The target is a bacterial nuclease.

Target sequence: MDGDTFWLNGVKIRIADIDTPEISEPRCDYEYQLGMRATYRLVELLNDGPFELTTIGSRDEDQYGRKLRVVTRGGRSLGDQLVSEGLARTWTGRREPWC

Starting nanobody, numbered sequentially along the chain: QVQLVESGGGLVQAGGSLRLSCAASGRTSSTDIMAWFRRAPGKEREFVAAIKWRGDSTYYTDSVKGRFTISRDHAKNTVSLQMNSLRPEDTAVYYCAAYDPRARNPSGKFSWGQGTRVTVSA

Co-folded model of the target and the binder:
């Protein structure tokens, strides 16, 4: 939730192309540690400069009301950046365990 | 905004101990987790330890388990990191952090202290 989710001006954004470890209810210390690293890095990337939000396909929201967006800068996904750093996984349609 | 001030850093020989303290003030009611991160020379900031601000759950990175203990004092709004059996690789600037998962914008999710330097000599 926390490394792949953020608030922007009162709107809750779910980064649609990735999944990150949970920090609210982690299953193990590894998941928590990696989740905290991912969350910190996402905040760094978002604050490093302007970014764009784009939809993926026709779907605007998930079943929880979060806006589903890919976050890009200069046409490059910030989610993919987290994946390349080992802090996230490309979203496969379901959550995979981290431990 | 929560404001965080670390103290307790210093120079210590390998095998020694230090206790870091972090005083939190301002808006602490939305804080979910208090944590310690560290940045070693030439490296990126890394997670060290965290404690749920409400509840007793603690979490540690593997390299410090059994050596470091995080604790909190609600009356003083402080979180502490007891560091025992220190090693040269623990040398870093240690940062206190407050995590607010409901912050309005990304810049508010983490609040950071200024850091306190820990140097562990061989």
């Amino acid at each position: 939730m926390d490394g792949d989710t953020f608030w922007l001006n009162g709107v809750k954004i779910r980064i649609a192309d990735i999944d990150t470890p949970e920090i609210s209810e982690p299953r193990c210390d590894y998941e928590y540690q990696l989740g905290m690293r991912a969350t910190y890095r996402l905040v760094e990337l978002l604050n490093d400069g302007p970014f764009e939000l784009t939809t993926i396909g026709s779907r605007d929201e998930d079943q929880y009301g979060r806006k589903l967006r890919v976050v890009t800068r200069g046409g490059r996904s910030l989610g993919d950046q987290l994946v390349s750093e080992g802090l996230a996984r490309t979203w496969t349609g379901r959550r995979e365990p981290w431990c | 905004q929560v404001q965080l001030v670390e103290s307790g850093g210093g120079l210590v020989q390998a095998g020694g101990s230090l206790r870091l303290s972090c005083a939190a003030s301002g808006r602490t009611s939305s804080t979910d987790i208090m944590a310690w991160f560290r940045r070693a020379p030439g490296k990126e900031r890394e997670f060290v330890a965290a404690i749920k601000w409400r509840g007793d759950s603690t979490y540690y990175t593997d390299s410090v388990k059994g050596r470091f203990t995080i604790s909190r004092d609600h009356a003083k709004n402080t979180v502490s990191l007891q560091m025992n059996s220190l090693r040269p690789e623990d040398t870093a600037v240690y940062y206190c952090a407050a995590y607010d998962p409901r912050a309005r914008n990304p810049s508010g999710k983490f609040s950071w202290g200024q850091g306190t330097r820990v140097t562990v000599s061989a």

All structures and binding changes here are computed rather than measured, reflecting how a structure prediction model scores each variant's interface.

## Trial 1: Positions 59, 102, 105 and 107

Binder Asn105 hydrogen-bonds to the backbone of target Asn9, Ser107 grazes target Asn47, and Tyr59 and Arg102 make no lasting contact. What happens with Tyr59 to Asn, Arg102 to Gly, Asn105 to Phe and Ser107 to Asp?

Prediction: Modelled binding falls sharply, with no reliable pose, so the starting nanobody remains the parent sequence. Phenylalanine cannot make asparagine's hydrogen bond, but any of the four could be responsible.

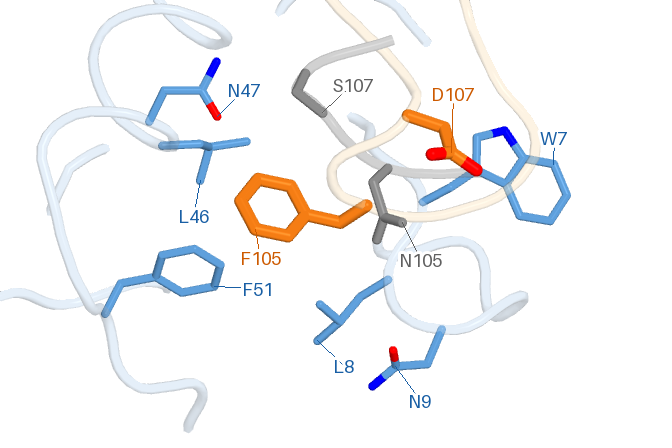
Asn105 to Phe and Ser107 to Asp (old side chains gray, new orange), with target Trp7, Asn9 and Asn47 in blue. The close-ups each come from a single predicted structure, whose polar contacts are dashed; a bond that most other predictions lack is treated as absent in the text.

## Trial 2: Position 33

In CDR1, Ile33 only brushes target Ile23 and Tyr32. What does Ile33 to Glu do?

Prediction: It is expected to enhance affinity, and joins the parent sequence. Glu33 hydrogen-bonds to target Tyr32, while binder Lys52 gains hydrogen bonds to the backbone of target Ile23 and Ser24. These probably outweigh a new like-charge approach between binder Glu44 and target Glu44.

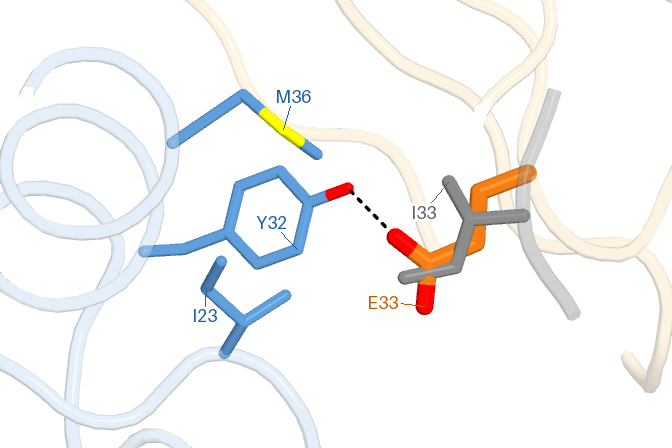
Ile33 to Glu, with target Ile23, Tyr32 and Met36.

## Trial 3: Positions 58, 59, 99 and 106

Binder Thr58 grazes target Asp29, Tyr59 lies against target Pro26, Asp29 and Tyr32, and Pro106 meets target Leu46. Binder Tyr99 hydrogen-bonds to target Met1's backbone and contacts target Ile23, Met36 and Thr39. How do Thr58 to Lys, Tyr59 to Lys, Tyr99 to Ser and Pro106 to Ile fare?

Prediction: The variant is far inferior by the score and cannot be placed confidently. Removing two packed rings is a plausible cause. The parent sequence stays.

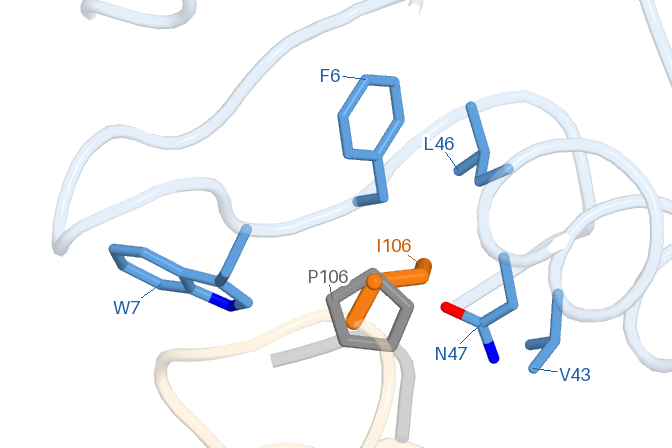
Pro106 to Ile, with target Phe6, Val43 and Leu46.

## Trial 4: Positions 55 and 109

Binder Gly55 has no stable contact, while Lys109 in CDR3 rests against target Met1, Thr39 and Val43. What about Gly55 to Asp with Lys109 to Met?

Prediction: The pair is predicted to boost binding and is carried forward. Met109 contacts target Met1 and Val43, and Asp55 makes no lasting contact. Binder Arg104 leaves target Trp7 and, along with Asn105, gains hydrogen bonding to target Asn9. Uncharged methionine probably suits its nonpolar neighbours, though its effect is not isolated.

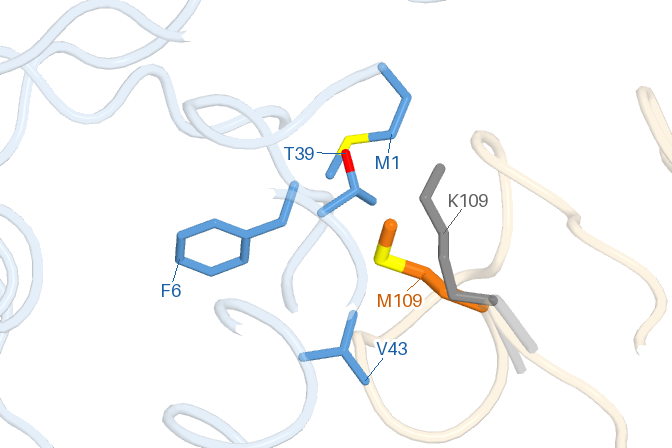
Lys109 to Met, with target Met1, Thr39 and Val43.

## Trial 5: Positions 31, 99, 105 and 109

Binder Thr31 lacks a steady partner, Tyr99 engages target Met1, Met36 and Thr39, Asn105 bonds to target Asn9, and Met109 touches target Met1 and Val43. What follows from Thr31 to Ile, Tyr99 to Arg, Asn105 to Tyr and Met109 to Ile?

Prediction: Predicted binding is greatly reduced, and the set is dropped. No dependable pose emerges, perhaps because three CDR3 contact residues change together.

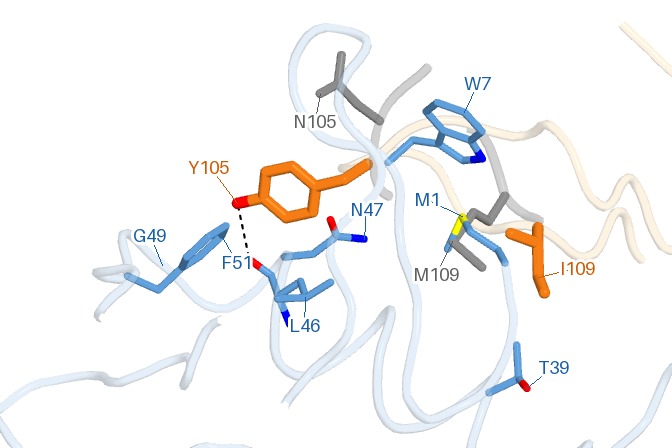
Asn105 to Tyr and Met109 to Ile, with target Met1, Trp7 and Leu46.

## Trial 6: Position 110

Binder Phe110 nestles against Met36, Thr39, Tyr40 and Val43 on a target helix. How does Phe110 to Arg compare?

Prediction: It is expected to reduce affinity severely, so Phe110 stays. The model finds no convincing pose, suggesting that a flexible, charged side chain cannot replace the ring on this largely nonpolar surface.

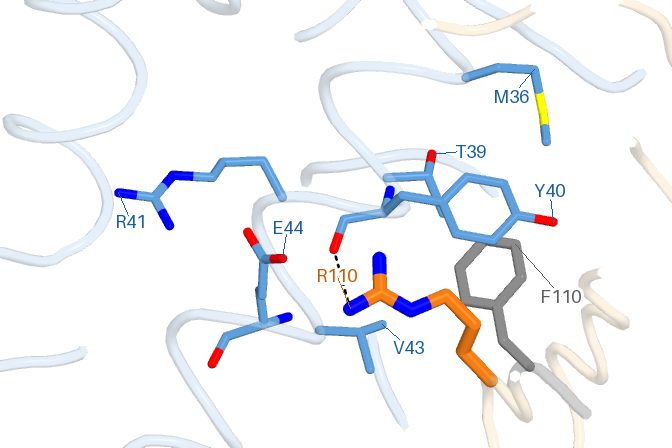
Phe110 to Arg, with target Met36, Thr39, Tyr40 and Val43.

## Trial 7: Positions 33, 55, 99 and 104

Binder Glu33 hydrogen-bonds to target Tyr32, Tyr99 to target Met1's backbone, and Arg104 to target Asn9, backbone to backbone. Asp55 has no steady partner. What comes of Glu33 to Ala, Asp55 to Gly, Tyr99 to Phe and Arg104 to Tyr?

Prediction: Predicted binding is improved, and all four enter the parent sequence. Phe99 loses the hydrogen bond but adds target Ile23 to its packing on Met36 and Thr39. Tyr104 keeps the backbone bond and covers target Asn9 and Gly10. Ala33 only grazes target Tyr32, and Gly55 stays unengaged. Added packing may outweigh the lost bonds, but no single mutation can be credited.

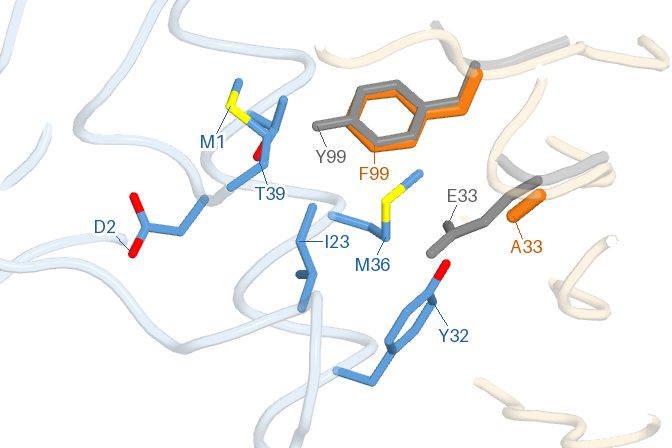
Tyr99 to Phe and Glu33 to Ala, with target Ile23, Tyr32, Met36 and Thr39.

## Trial 8: Position 99

Binder Phe99 now spans target Ile23, Met36 and Thr39. What does Phe99 to Val change?

Prediction: Valine is inferior by the score and is not kept. Of those partners it retains only Met36, probably because it is too short. New contacts from binder Thr61 to target Gln33 and binder Met109 to target Thr39 do not compensate.

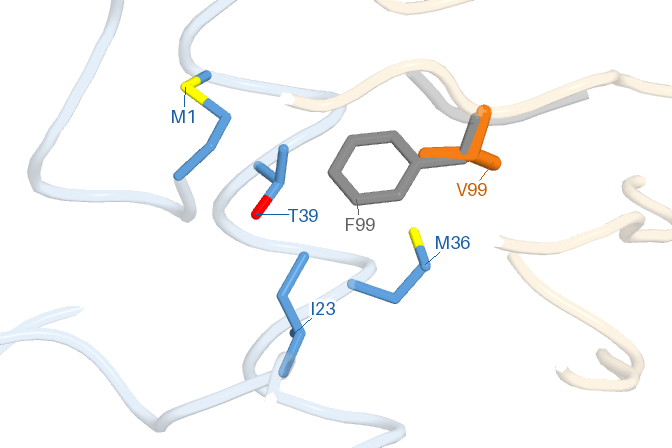
Phe99 to Val, with target Ile23, Met36 and Thr39.

## Trial 9: Position 109

Binder Met109 touches target Met1 and Val43. How does Met109 to Leu fare?

Prediction: It is predicted to diminish binding greatly, so methionine remains. Leu109 keeps target Val43 but loses Met1. Its shorter, branched shape may fit less well, though that hardly explains so large a drop.

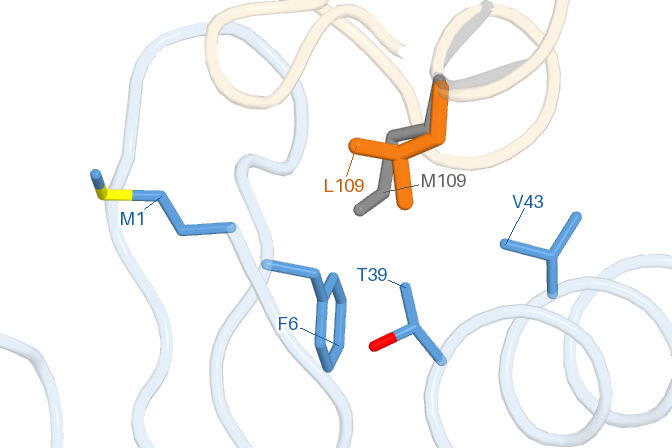
Met109 to Leu, with target Met1, Phe6 and Val43.

## Trial 10: Positions 102 and 107

Binder Arg102 and Ser107 skim target Trp7 and Asn47, respectively. What about Arg102 to Met with Ser107 to Leu?

Prediction: The pair is expected to reduce affinity and is set aside. Met102 still only skims target Trp7, while Leu107 presses against target Asn47. A greasy side chain may gain little beside a polar amide, but the contacts give no clear cause.

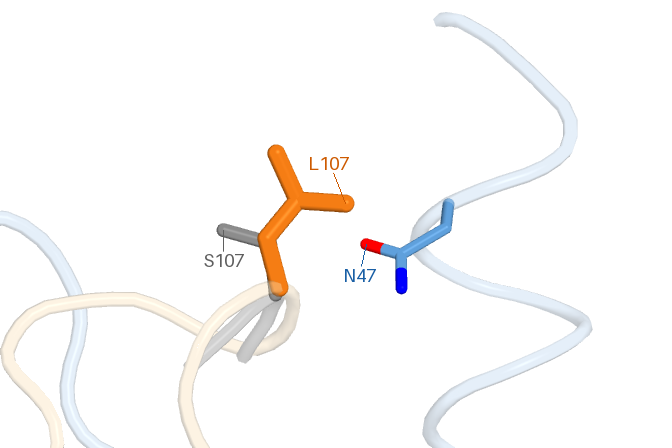
Ser107 to Leu, with target Asn47.

## Trial 11: Position 105

Binder Asn105 hydrogen-bonds to both the backbone and side chain of target Asn9. What is the effect of Asn105 to Leu?

Prediction: Predicted binding is reduced, and asparagine stays. Leucine makes only glancing contact with target Trp7, Leu8 and Asn9. The two residues are similar in size, so the missing hydrogen bonds are the likely reason.

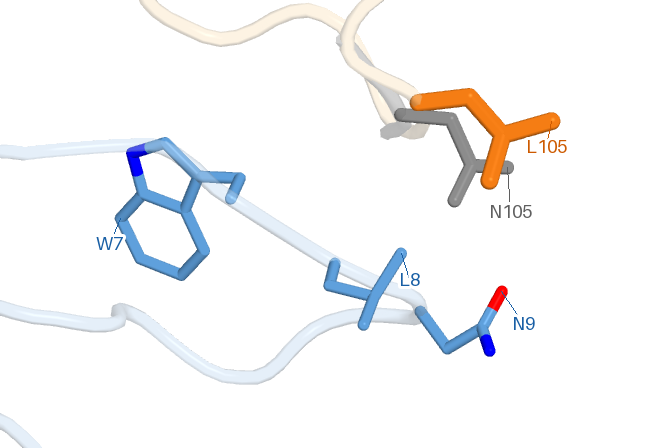
Asn105 to Leu, with target Trp7, Leu8 and Asn9.

## Trial 12: Positions 103 and 106

Binder Ala103 brushes target Trp7, and Pro106 sits against target Phe6 and Leu46. What do Ala103 to Thr and Pro106 to Phe bring?

Prediction: The variant is inferior by the score and is discarded. Thr103 still brushes target Trp7, while Phe106 adds target Leu8, Asn47 and Phe51 and a backbone bond to Trp7. Binder Pro101 and Tyr104 also gain hydrogen bonds. These contacts do not explain the decline, but proline's rigidity may help shape the loop.

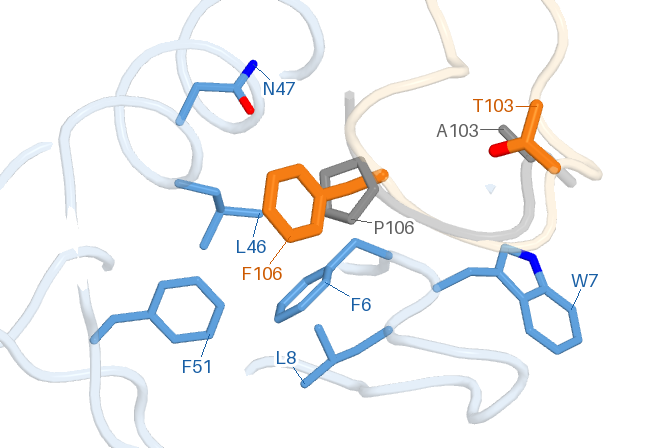
Pro106 to Phe and Ala103 to Thr, with target Phe6, Trp7, Leu46 and Phe51.

## Trial 13: Positions 99, 104, 105 and 109

Binder Phe99 contacts target Ile23, Met36 and Thr39, Tyr104 and Asn105 bond to target Asn9, and Met109 meets target Met1 and Val43. What happens with Phe99 to Tyr, Tyr104 to Arg, Asn105 to Tyr and Met109 to Leu?

Prediction: Expected affinity drops steeply, leaving the parent sequence unchanged. Tyr99 bonds to target Met1's backbone and Leu109 stays packed, but Arg104 shifts to target Trp7 and Tyr105 merely grazes target Met1. Losing the bonds to target Asn9 may contribute, as may Leu109, which scores poorly alone.

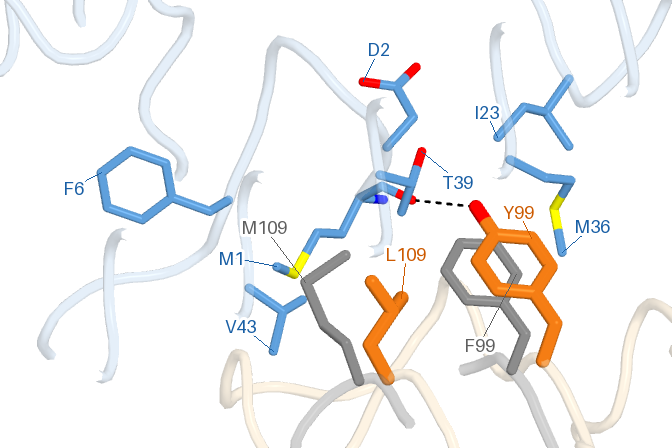
Phe99 to Tyr and Met109 to Leu, with target Met1, Ile23, Met36 and Val43.

## Trial 14: Positions 52 and 59

In CDR2, Lys52 hydrogen-bonds to target Ile23's backbone, and Tyr59 covers target Pro26, Asp29 and Tyr32. How do Lys52 to Tyr and Tyr59 to Asn compare?

Prediction: They are predicted to diminish binding sharply, and neither is kept. No trustworthy pose remains, which could reflect losing lysine's bond, tyrosine's broad surface or both.

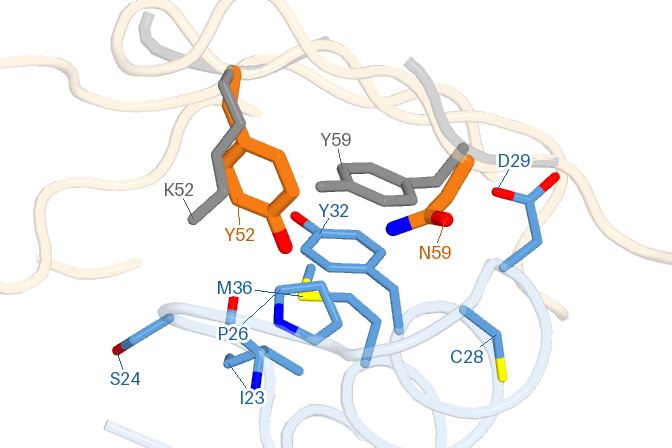
Tyr59 to Asn and Lys52 to Tyr, overlaid on the parent's pose, with target Ile23, Pro26, Asp29 and Tyr32.

## Trial 15: Positions 99 and 105

Binder Phe99 rests on target Ile23, Met36 and Thr39, while Asn105 bonds to target Asn9. What about Phe99 to Trp with Asn105 to Gln?

Prediction: Predicted binding is reduced, so the parent sequence stands. Trp99 trades target Thr39 for Met1, and Gln105 only skims target Trp7 and Asn9. Binder Phe37 and Thr61 gain contacts with target Met36 and Gln33, respectively. Glutamine's extra length may misplace its amide, though tryptophan could also contribute.

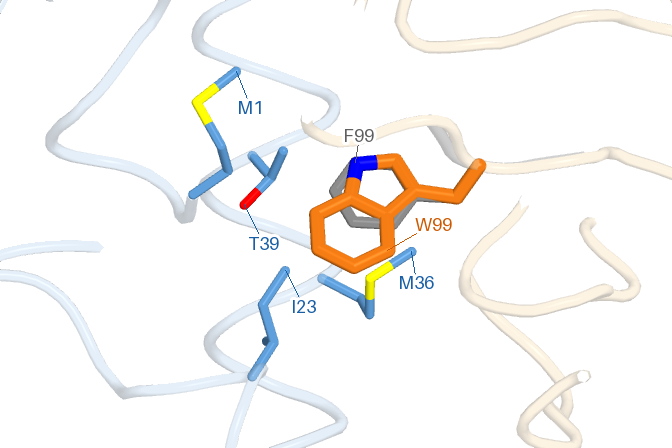
Phe99 to Trp, with target Met1, Ile23, Met36 and Thr39.

## Trial 16: Positions 50 and 101

Binder Ala50 lies against target Tyr32, and Pro101 against target Met1. What results from Ala50 to Tyr with Pro101 to Val?

Prediction: By the score, the pair is far inferior, and it is dropped. The binder has no reliable placement. Tyrosine may crowd the interface, or losing proline may loosen CDR3.

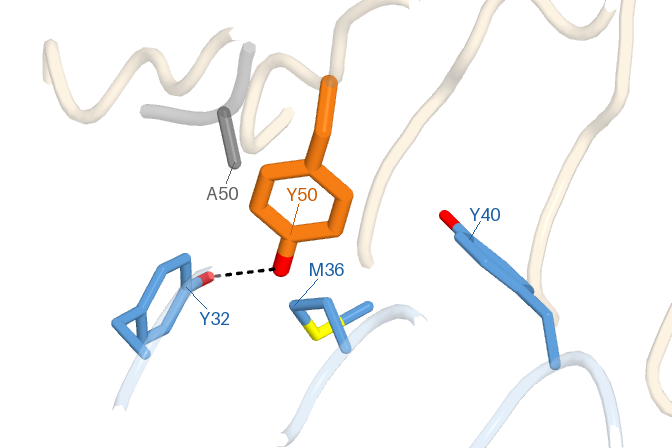
Ala50 to Tyr, with target Tyr32, Met36 and Tyr40.

## What this target wants

The best design comes from trial 7 and is far superior to the start by the score. Its net mutations are Ile33 to Ala, Tyr99 to Phe, Arg104 to Tyr and Lys109 to Met.

Final sequence: QVQLVESGGGLVQAGGSLRLSCAASGRTSSTDAMAWFRRAPGKEREFVAAIKWRGDSTYYTDSVKGRFTISRDHAKNTVSLQMNSLRPEDTAVYYCAAFDPRAYNPSGMFSWGQGTRVTVSA

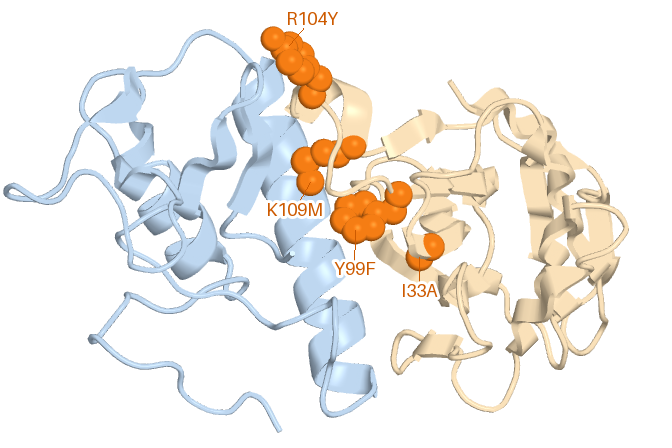
The final complex, with the target pale blue, the binder pale orange and side chains that differ from the start as orange spheres.

The predictions favor well-fitted nonpolar side chains in CDR3: Phe99 across target Ile23, Met36 and Thr39, unbranched Met109 against target Met1 and Val43, and Phe110 along the helix around target Tyr40. Beside target Asn9, they favor the short amide of binder Asn105. Single mutations support each of these choices.

Evidence from combined mutations is less direct, but favors keeping the binder's small Ala50, hydrogen-bonding Lys52, aromatic Tyr59 and Tyr104, and rigid Pro101 and Pro106. The predictions argue against arginine at 110, valine at 99 and leucine at 105 or 109, and against adding bulk simply to make more contacts.